Interviewer: The target is a phosphopantetheine-binding protein from Herbaspirillum: MEWINIINEVVPYTMGGARNGVKLTGEEESFYDVGLDSLDVAALSVYLCEVLAVPPSVERNGDLGNIADMIAFLDQHAVRRNLTVPQIRALLD

The starting nanobody, numbered sequentially along its chain, is: QVQLVETGGGLVQPGGSLRLSCTASGFTFSDEYTTWYRQAPGKQRELVAVIWRSSGIANYTDSVRGRFTISRDNTKNMVYLQMNSLKPEDTAVYYCNVVLNKSWGQGTQVTVSS

Computed backbone of the complex, before any changes:
């Protein structure tokens, strides 16, 4: 599972293009270290939950402090798996 | 066909309040994460608020936190943005949307000016 790649594909869609230059390179980075604020992180979580069909019963708001925390959450709860980059883009485009 | 219609904009003085409404056809808001965006002249559209589909918890951009409240009325299939303590920098066209919807409505103009 290439969670970093999936997250990087979703980031540009969350803010209407305002964050197009943001790229995550490792799991130990804080989202805030790469220029995302708390609303950016919430929006990213919302978009990822929608794309990966995370059940509403496990929703989390503001709990994810770094990329590793988000990856662990997605790895535990994502239902729609095995998405390719073209499939992700088709959902978001 | 999904359509989103924003209403409730207008001209208000600084410190004033407006309530924006978002109505939809073709889907139910209780099944969706709903967002409010705004676009000021010459600027990119920016995310203002999001409401989570199950919990109803909301997140806001820093500049509006404490002043704006996003809410959902599932009995009317409507989402609202209550805007209090409005400032001139809140002047923009406001749009609602849902996460995977690719069509934007016309928006509603909010102008805060003395």
């Amino acid at each position: 599972m290439e969670w970093i790649n999936i997250i990087n594909e979703v980031v540009p869609y969350t803010m209407g293009g305002a964050r197009n230059g943001v790229k995550l390179t490792g799991e130990e980075e804080s989202f805030y270290d790469v220029g995302l604020d708390s609303l950016d992180v919430a929006a990213l979580s919302v978009y990822l939950c929608e794309v990966l069909a995370v059940p509403p019963s496990v929703e989390r708001n503001g709990d994810l402090g770094n990329i590793a925390d988000m990856i662990a959450f997605l790895d535990q709860h994502a239902v729609r798996r095995n998405l390719t980059v073209p499939q992700i883009r088709a959902l978001l485009d | 066909q999904v359509q989103l219609v924003e209403t409730g904009g207008g001209l208000v003085q600084p410190g004033g309040s407006l309530r924006l409404s978002c109505t939809a056809s073709g889907f139910t808001f209780s099944d969706e994460y709903t967002t409010w965006y705004r676009q000021a002249p010459g600027k990119q559209r920016e995310l203002v608020a999001v409401i989570w589909r199950s919990s109803g918890i909301a997140n806001y951009t820093d500049s509006v936190r404490g002043r704006f409240t996003i809410s959902r009325d599932n009995t009317k299939n409507m989402v609202y943005l209550q805007m209090n303590s409005l400032k001139p920098e809140d002047t923009a066209v406001y749009y609602c949307n849902v996460v995977l919807n690719k069509s934007w409505g016309q928006g509603t103009q909010v102008t805060v000016s003395s």

Designer: All structures and binding outcomes here are computed predictions, not measurements.

Interviewer: What does S55T/I57S do in the binder's CDR2?

Designer: Predicted binding stays about level. S55 makes a backbone hydrogen bond to the target's E59, and I57 rests against its N61. The replacements only graze that target loop, so the original contacts seem dispensable here. The starting design remains the running best.

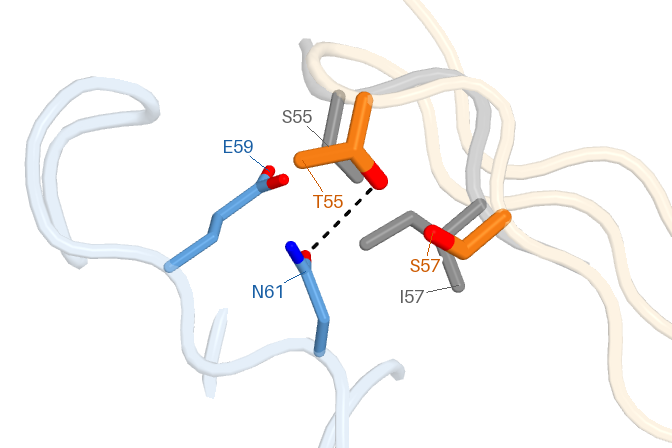
S55T/I57S beside target E59 and N61, with old side chains gray, new ones orange and target residues blue. The close-ups each come from a single predicted structure, whose polar contacts are dashed; some don't hold up in repeat predictions, and the text doesn't count them.

Interviewer: How about F29L/S54G, in CDR1 and CDR2?

Designer: Computed binding hardly moves, and neither change is kept. Position 29 has no lasting target contact either way. Glycine gives up S54's packing against the target's P56 and E59 and its backbone hydrogen bond to E59. Neighbouring contacts go too, at surprisingly little cost.

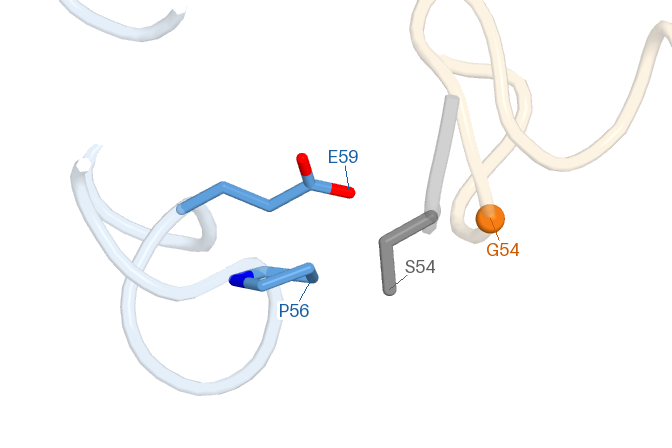
S54G near target P56 and E59.

Interviewer: And W52D/S54F, both in CDR2?

Designer: Predicted binding is much weaker, with no reliable placement of the binder. W52 spans the target's S45, V46, E59, R60 and N61. Aspartate would replace that broad ring with a negative charge near E59, a plausible clash, though the bulky phenylalanine could contribute.

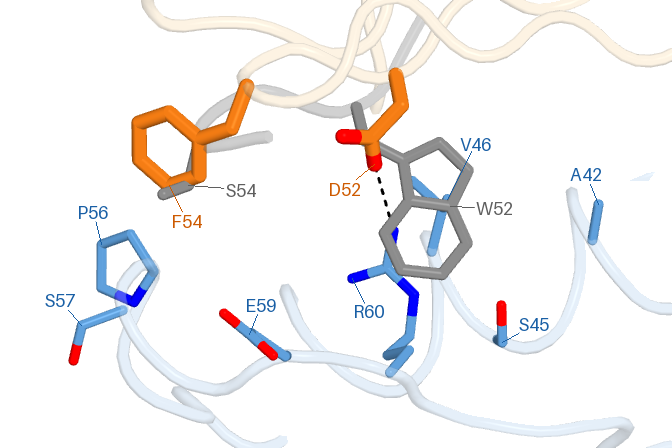
W52D/S54F with target residues including V46, P56, E59 and R60.

Interviewer: What happens in CDR3 with V99Y/L100R?

Designer: That pair is expected to hurt badly. V99 sits against V46, Y47 and E50 on a target helix, and L100 against E50. Tyrosine may be too large for valine's space, but the new arrangement is too uncertain to say which change matters.

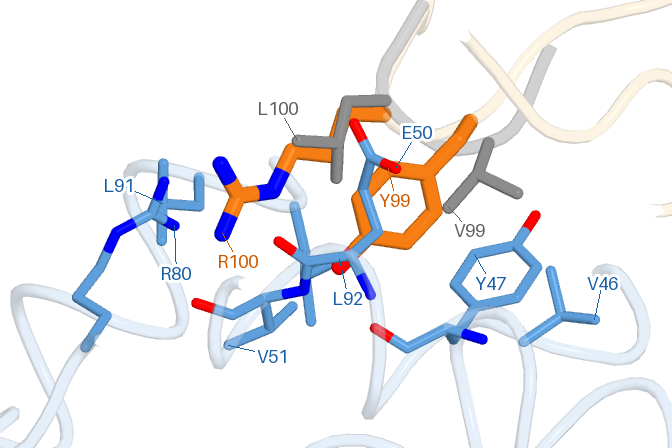
V99Y/L100R laid onto the earlier design's pose, near target V46, Y47 and E50.

Interviewer: What about Y33F/S54A/N59S, across CDR1 and CDR2?

Designer: Predicted binding is essentially unchanged, so the start stays the running best. F33 loses tyrosine's hydrogen bond to the target's E59 but still packs against V46, C49 and E59, and adds E50. The ring therefore seems more important than its hydroxyl. A54 makes only glancing contact, as does S59, which lacks asparagine's hydrogen bond to the target's N61.

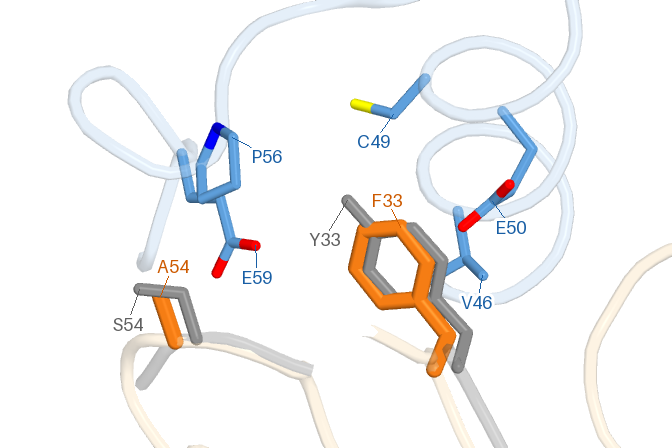
Y33F/S54A beside target V46, C49, E50, P56 and E59.

Interviewer: How does R53Y/S55K fare in CDR2?

Designer: Computed binding drops sharply, and no dependable pose emerges. R53 forms salt bridges with the target's E50 and E59, which tyrosine cannot do. Lysine at 55 adds a positive charge back, but charge may need to be in the right place, or lysine may itself fit poorly.

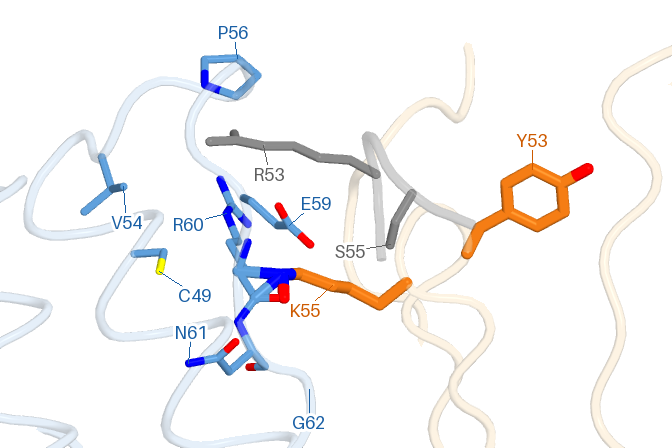
R53Y/S55K with target residues including V54, P56, E59 and N61.

Interviewer: Take Y33R/V99Q, in CDR1 and CDR3.

Designer: Predicted binding is far weaker, leaving the new contacts uncertain. Both original side chains cover the target's V46. Arginine might seem suited to the nearby glutamates, but two polar replacements probably make a poor cover for that nonpolar spot.

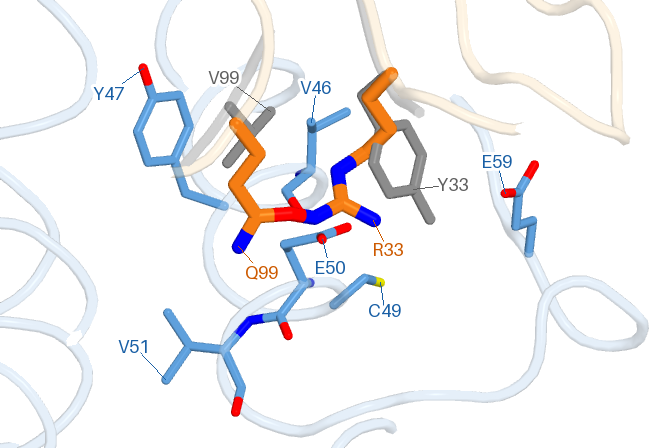
Y33R/V99Q laid onto the earlier design's pose, near target V46, Y47, E50 and E59.

Interviewer: And Y33I/S55N?

Designer: Computed binding goes down, though less steeply, and the binder has no convincing position. Isoleucine is nonpolar but lacks the flat ring that reaches from the target's V46 to E59, so shape may matter too. Asparagine could also disturb the backbone hydrogen bond from 55 to E59.

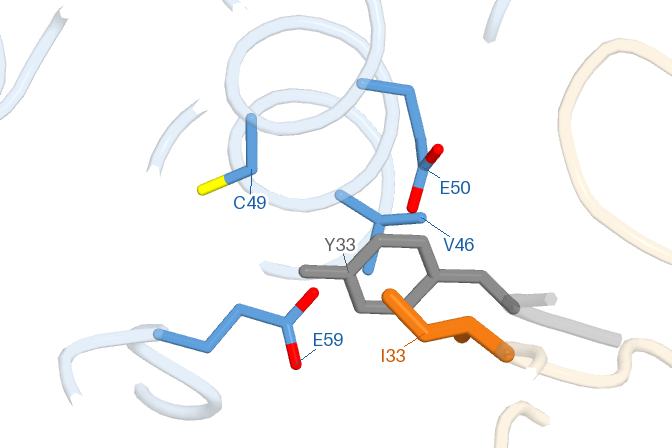
Y33I near target V46, C49, E50 and E59.

Interviewer: What comes of R53K/S54G/I57S in CDR2?

Designer: This combination is expected to help, and it becomes the running best. K53 keeps the salt bridge to the target's E50 and the packing on P56, while dropping arginine's links to E59 and V54. G54 retains the backbone hydrogen bond to E59, and the binder's S57 hydrogen bonds to N61 where isoleucine only packed. Framework R65 loses its bond to the target's S38. S54G and I57S each appeared in neutral designs, which hints at lysine, but the three may work together.

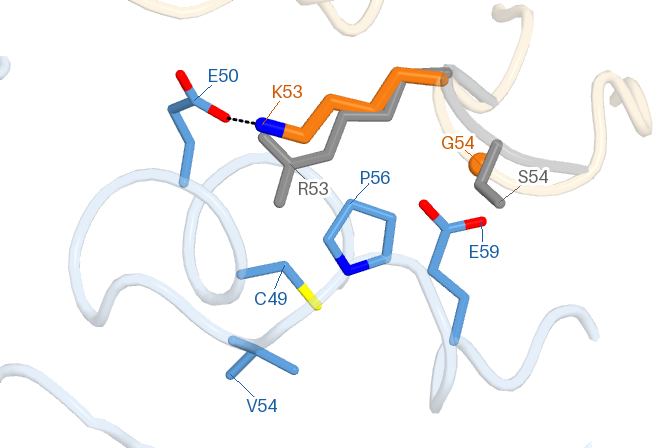
R53K/S54G beside target E50, V54, P56 and E59.

Interviewer: From there, what does Y33D/S57D do?

Designer: Predicted binding falls a long way, and the docking becomes unreliable. D33 would remove the ring and put negative charge near the target's E50 and E59, where repulsion is likely. D57 also replaces the serine that bonds to N61, so the cause may be shared.

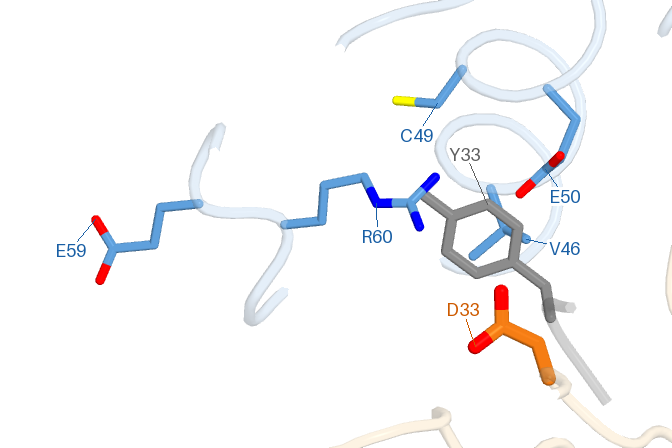
Y33D near target V46, E50, E59 and R60.

Interviewer: What about Y33R with V50I in CDR2?

Designer: Computed binding is much lower, without a trustworthy pose. The binder's Y33 and V50 both touch the target's V46, and isoleucine could crowd it. Still, this is another loss involving R33, now with a conservative partner, which strengthens the case for the ring.

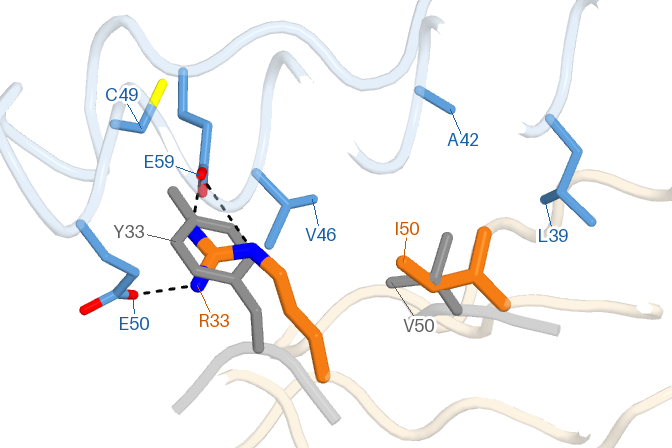
Y33R/V50I with target residues including L39, V46, E50 and E59.

Interviewer: How do K53R/S55T/V99I compare with the running best?

Designer: Together they are expected to hurt. Arginine regains its salt bridge to the target's E59 and its hydrogen bond to the V54 backbone, while I99 touches the same residues as valine. However, T55 loses hold of E59, packing around the target's helix thins, and the binder's D62 comes near the like-charged D37. Extra bonds at one position evidently don't guarantee a better overall fit.

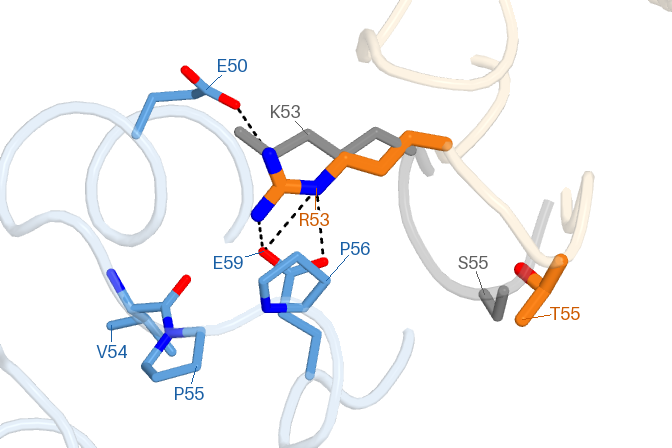
K53R/S55T beside target E50, V54, P56 and E59.

Interviewer: And W52L/S55T in CDR2?

Designer: Predicted binding is stronger, making this the running best. Leucine keeps contact with the target's E59 and N61 but lets go of A42, S45, V46 and R60. T55 holds the backbone hydrogen bond to E59 and adds another. The binder's V50 shifts from V46 to L39, its A58 backbone bonds to N61, and its N59 bonds to S38. Perhaps the smaller side chain lets CDR2 settle differently, though neither change is tested alone.

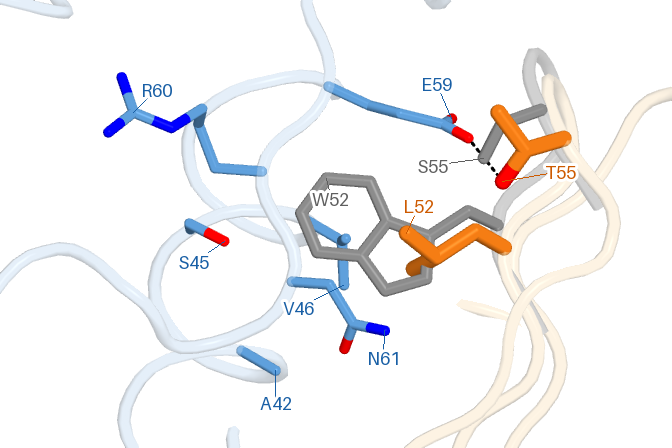
W52L/S55T with target residues including V46, E59, R60 and N61.

Interviewer: What do you see with L52H/N59M/L100F, across CDR2 and CDR3?

Designer: A large fall in computed binding, with no clear binding mode. The binder's N59 hydrogen bonds to the target's S38 and N61, which methionine's side chain cannot reproduce. Rings also replace L52, against E59 and N61, and L100, against Y47 and E50. Any of these could be responsible.

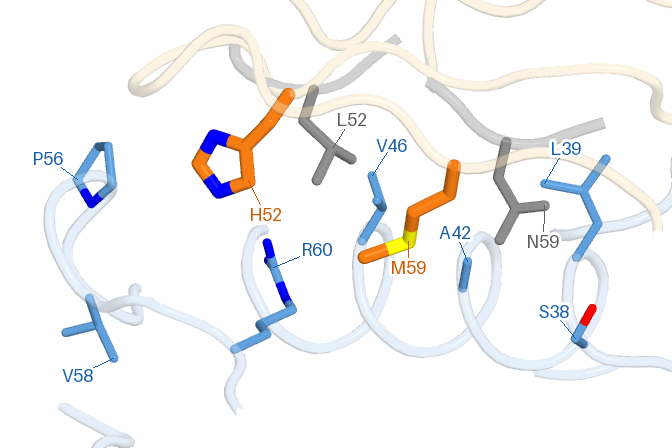
L52H/N59M with target residues including S38, L39, A42 and R60.

Interviewer: What does G54H/A58Q do in CDR2?

Designer: Computed binding goes up, and this becomes the running best. Histidine keeps glycine's backbone hydrogen bond to the target's E59 and adds packing against its P56, S57 and E59. Q58 makes the same backbone bond to N61 as alanine. Framework R45 gains contact with the target's G16, while the binder's N59 leaves A42. Histidine's coverage of the loop is a plausible explanation, but it isn't isolated.

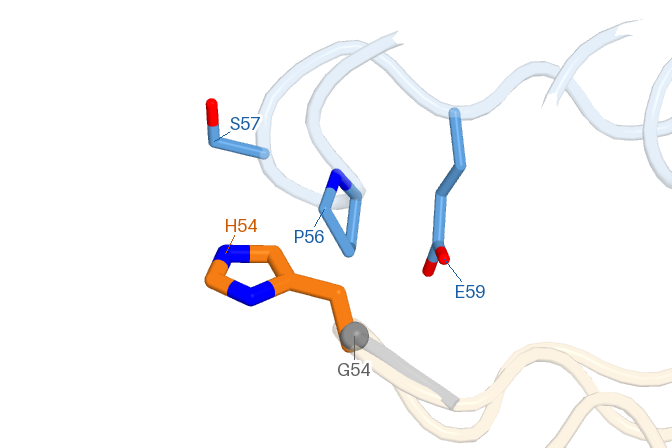
G54H beside target P56, S57 and E59.

Interviewer: How about S57M/V99G, in CDR2 and CDR3?

Designer: Predicted binding is far weaker, and the pose is doubtful. The binder's S57 now only brushes N61, whereas V99 packs against the target's V46, Y47 and E50. Glycine probably leaves a gap there and loosens CDR3, although methionine might also interfere.

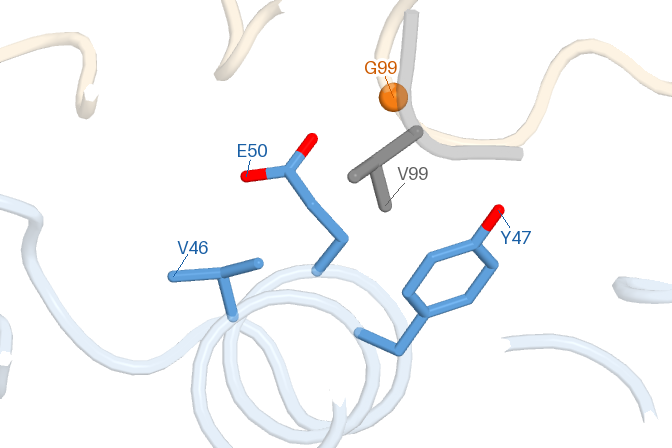
V99G laid onto the earlier design's pose, near target V46, Y47 and E50.

Interviewer: And Y33W/K53Q, in CDR1 and CDR2?

Designer: These changes are expected to hurt considerably, and no credible complex results. Glutamine cannot make lysine's salt bridge with the target's E50. Tryptophan is aromatic, but may be too big for tyrosine's place among V46, E50 and E59. The two effects can't be separated.

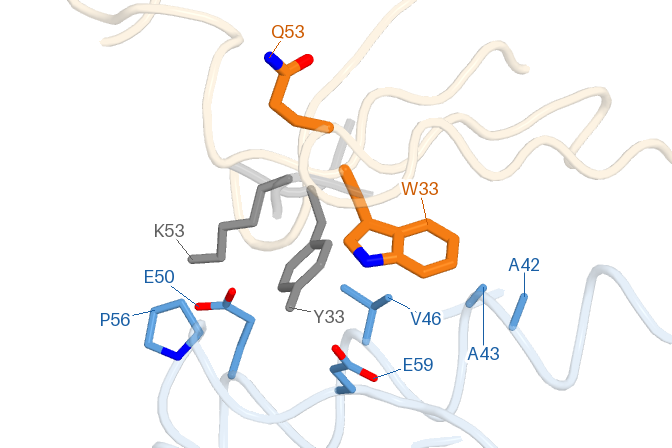
Y33W/K53Q with target residues including V46, E50, P56 and E59.

Interviewer: Which design comes out best overall?

Designer: The one carrying W52L/R53K/S54H/S55T/I57S/A58Q, all in CDR2. Its predicted binding is far stronger than the start's, and its modelled interface is confident.

Its sequence is: QVQLVETGGGLVQPGGSLRLSCTASGFTFSDEYTTWYRQAPGKQRELVAVILKHTGSQNYTDSVRGRFTISRDNTKNMVYLQMNSLKPEDTAVYYCNVVLNKSWGQGTQVTVSS

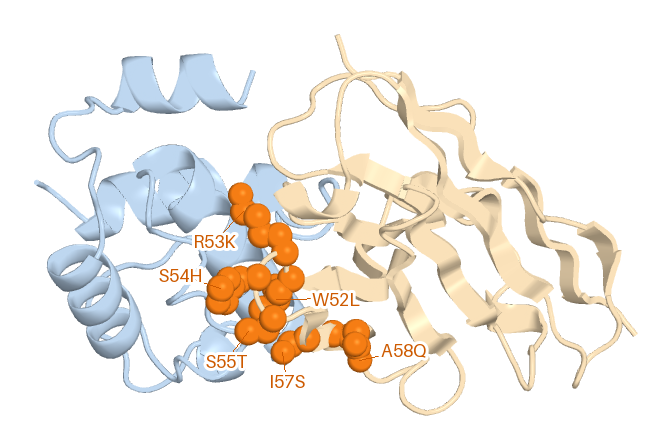
The whole final complex, with the target pale blue, the binder pale orange and side chains that differ from the start as orange spheres.

Interviewer: So what does this target want from a binder?

Designer: The predictions favor nonpolar cover for the helix around the target's V46 and Y47: tyrosine or phenylalanine at binder position 33, valine at 99 and leucine at 100. They also favor a positive charge at 53 facing the target's E50, with lysine in the best designs.

Along the target's P56 to N61 loop, the preferred combination is leucine at 52, histidine at 54 and threonine at 55, with hydrogen bonds to E59 and N61. Asparagine at binder position 59 links S38 and N61, though serine is tolerated in an earlier design. The binder's framework Y37 and L47 cover the target's M15, and its K102 bonds to the backbone of A90 and D93, but those positions are untested.

The predictions argue against adding acidic side chains near the target's glutamates, removing the charge at 53 or the ring at 33, and putting glycine, glutamine or tyrosine at 99. Because the changes always come in groups, these preferences remain inferences.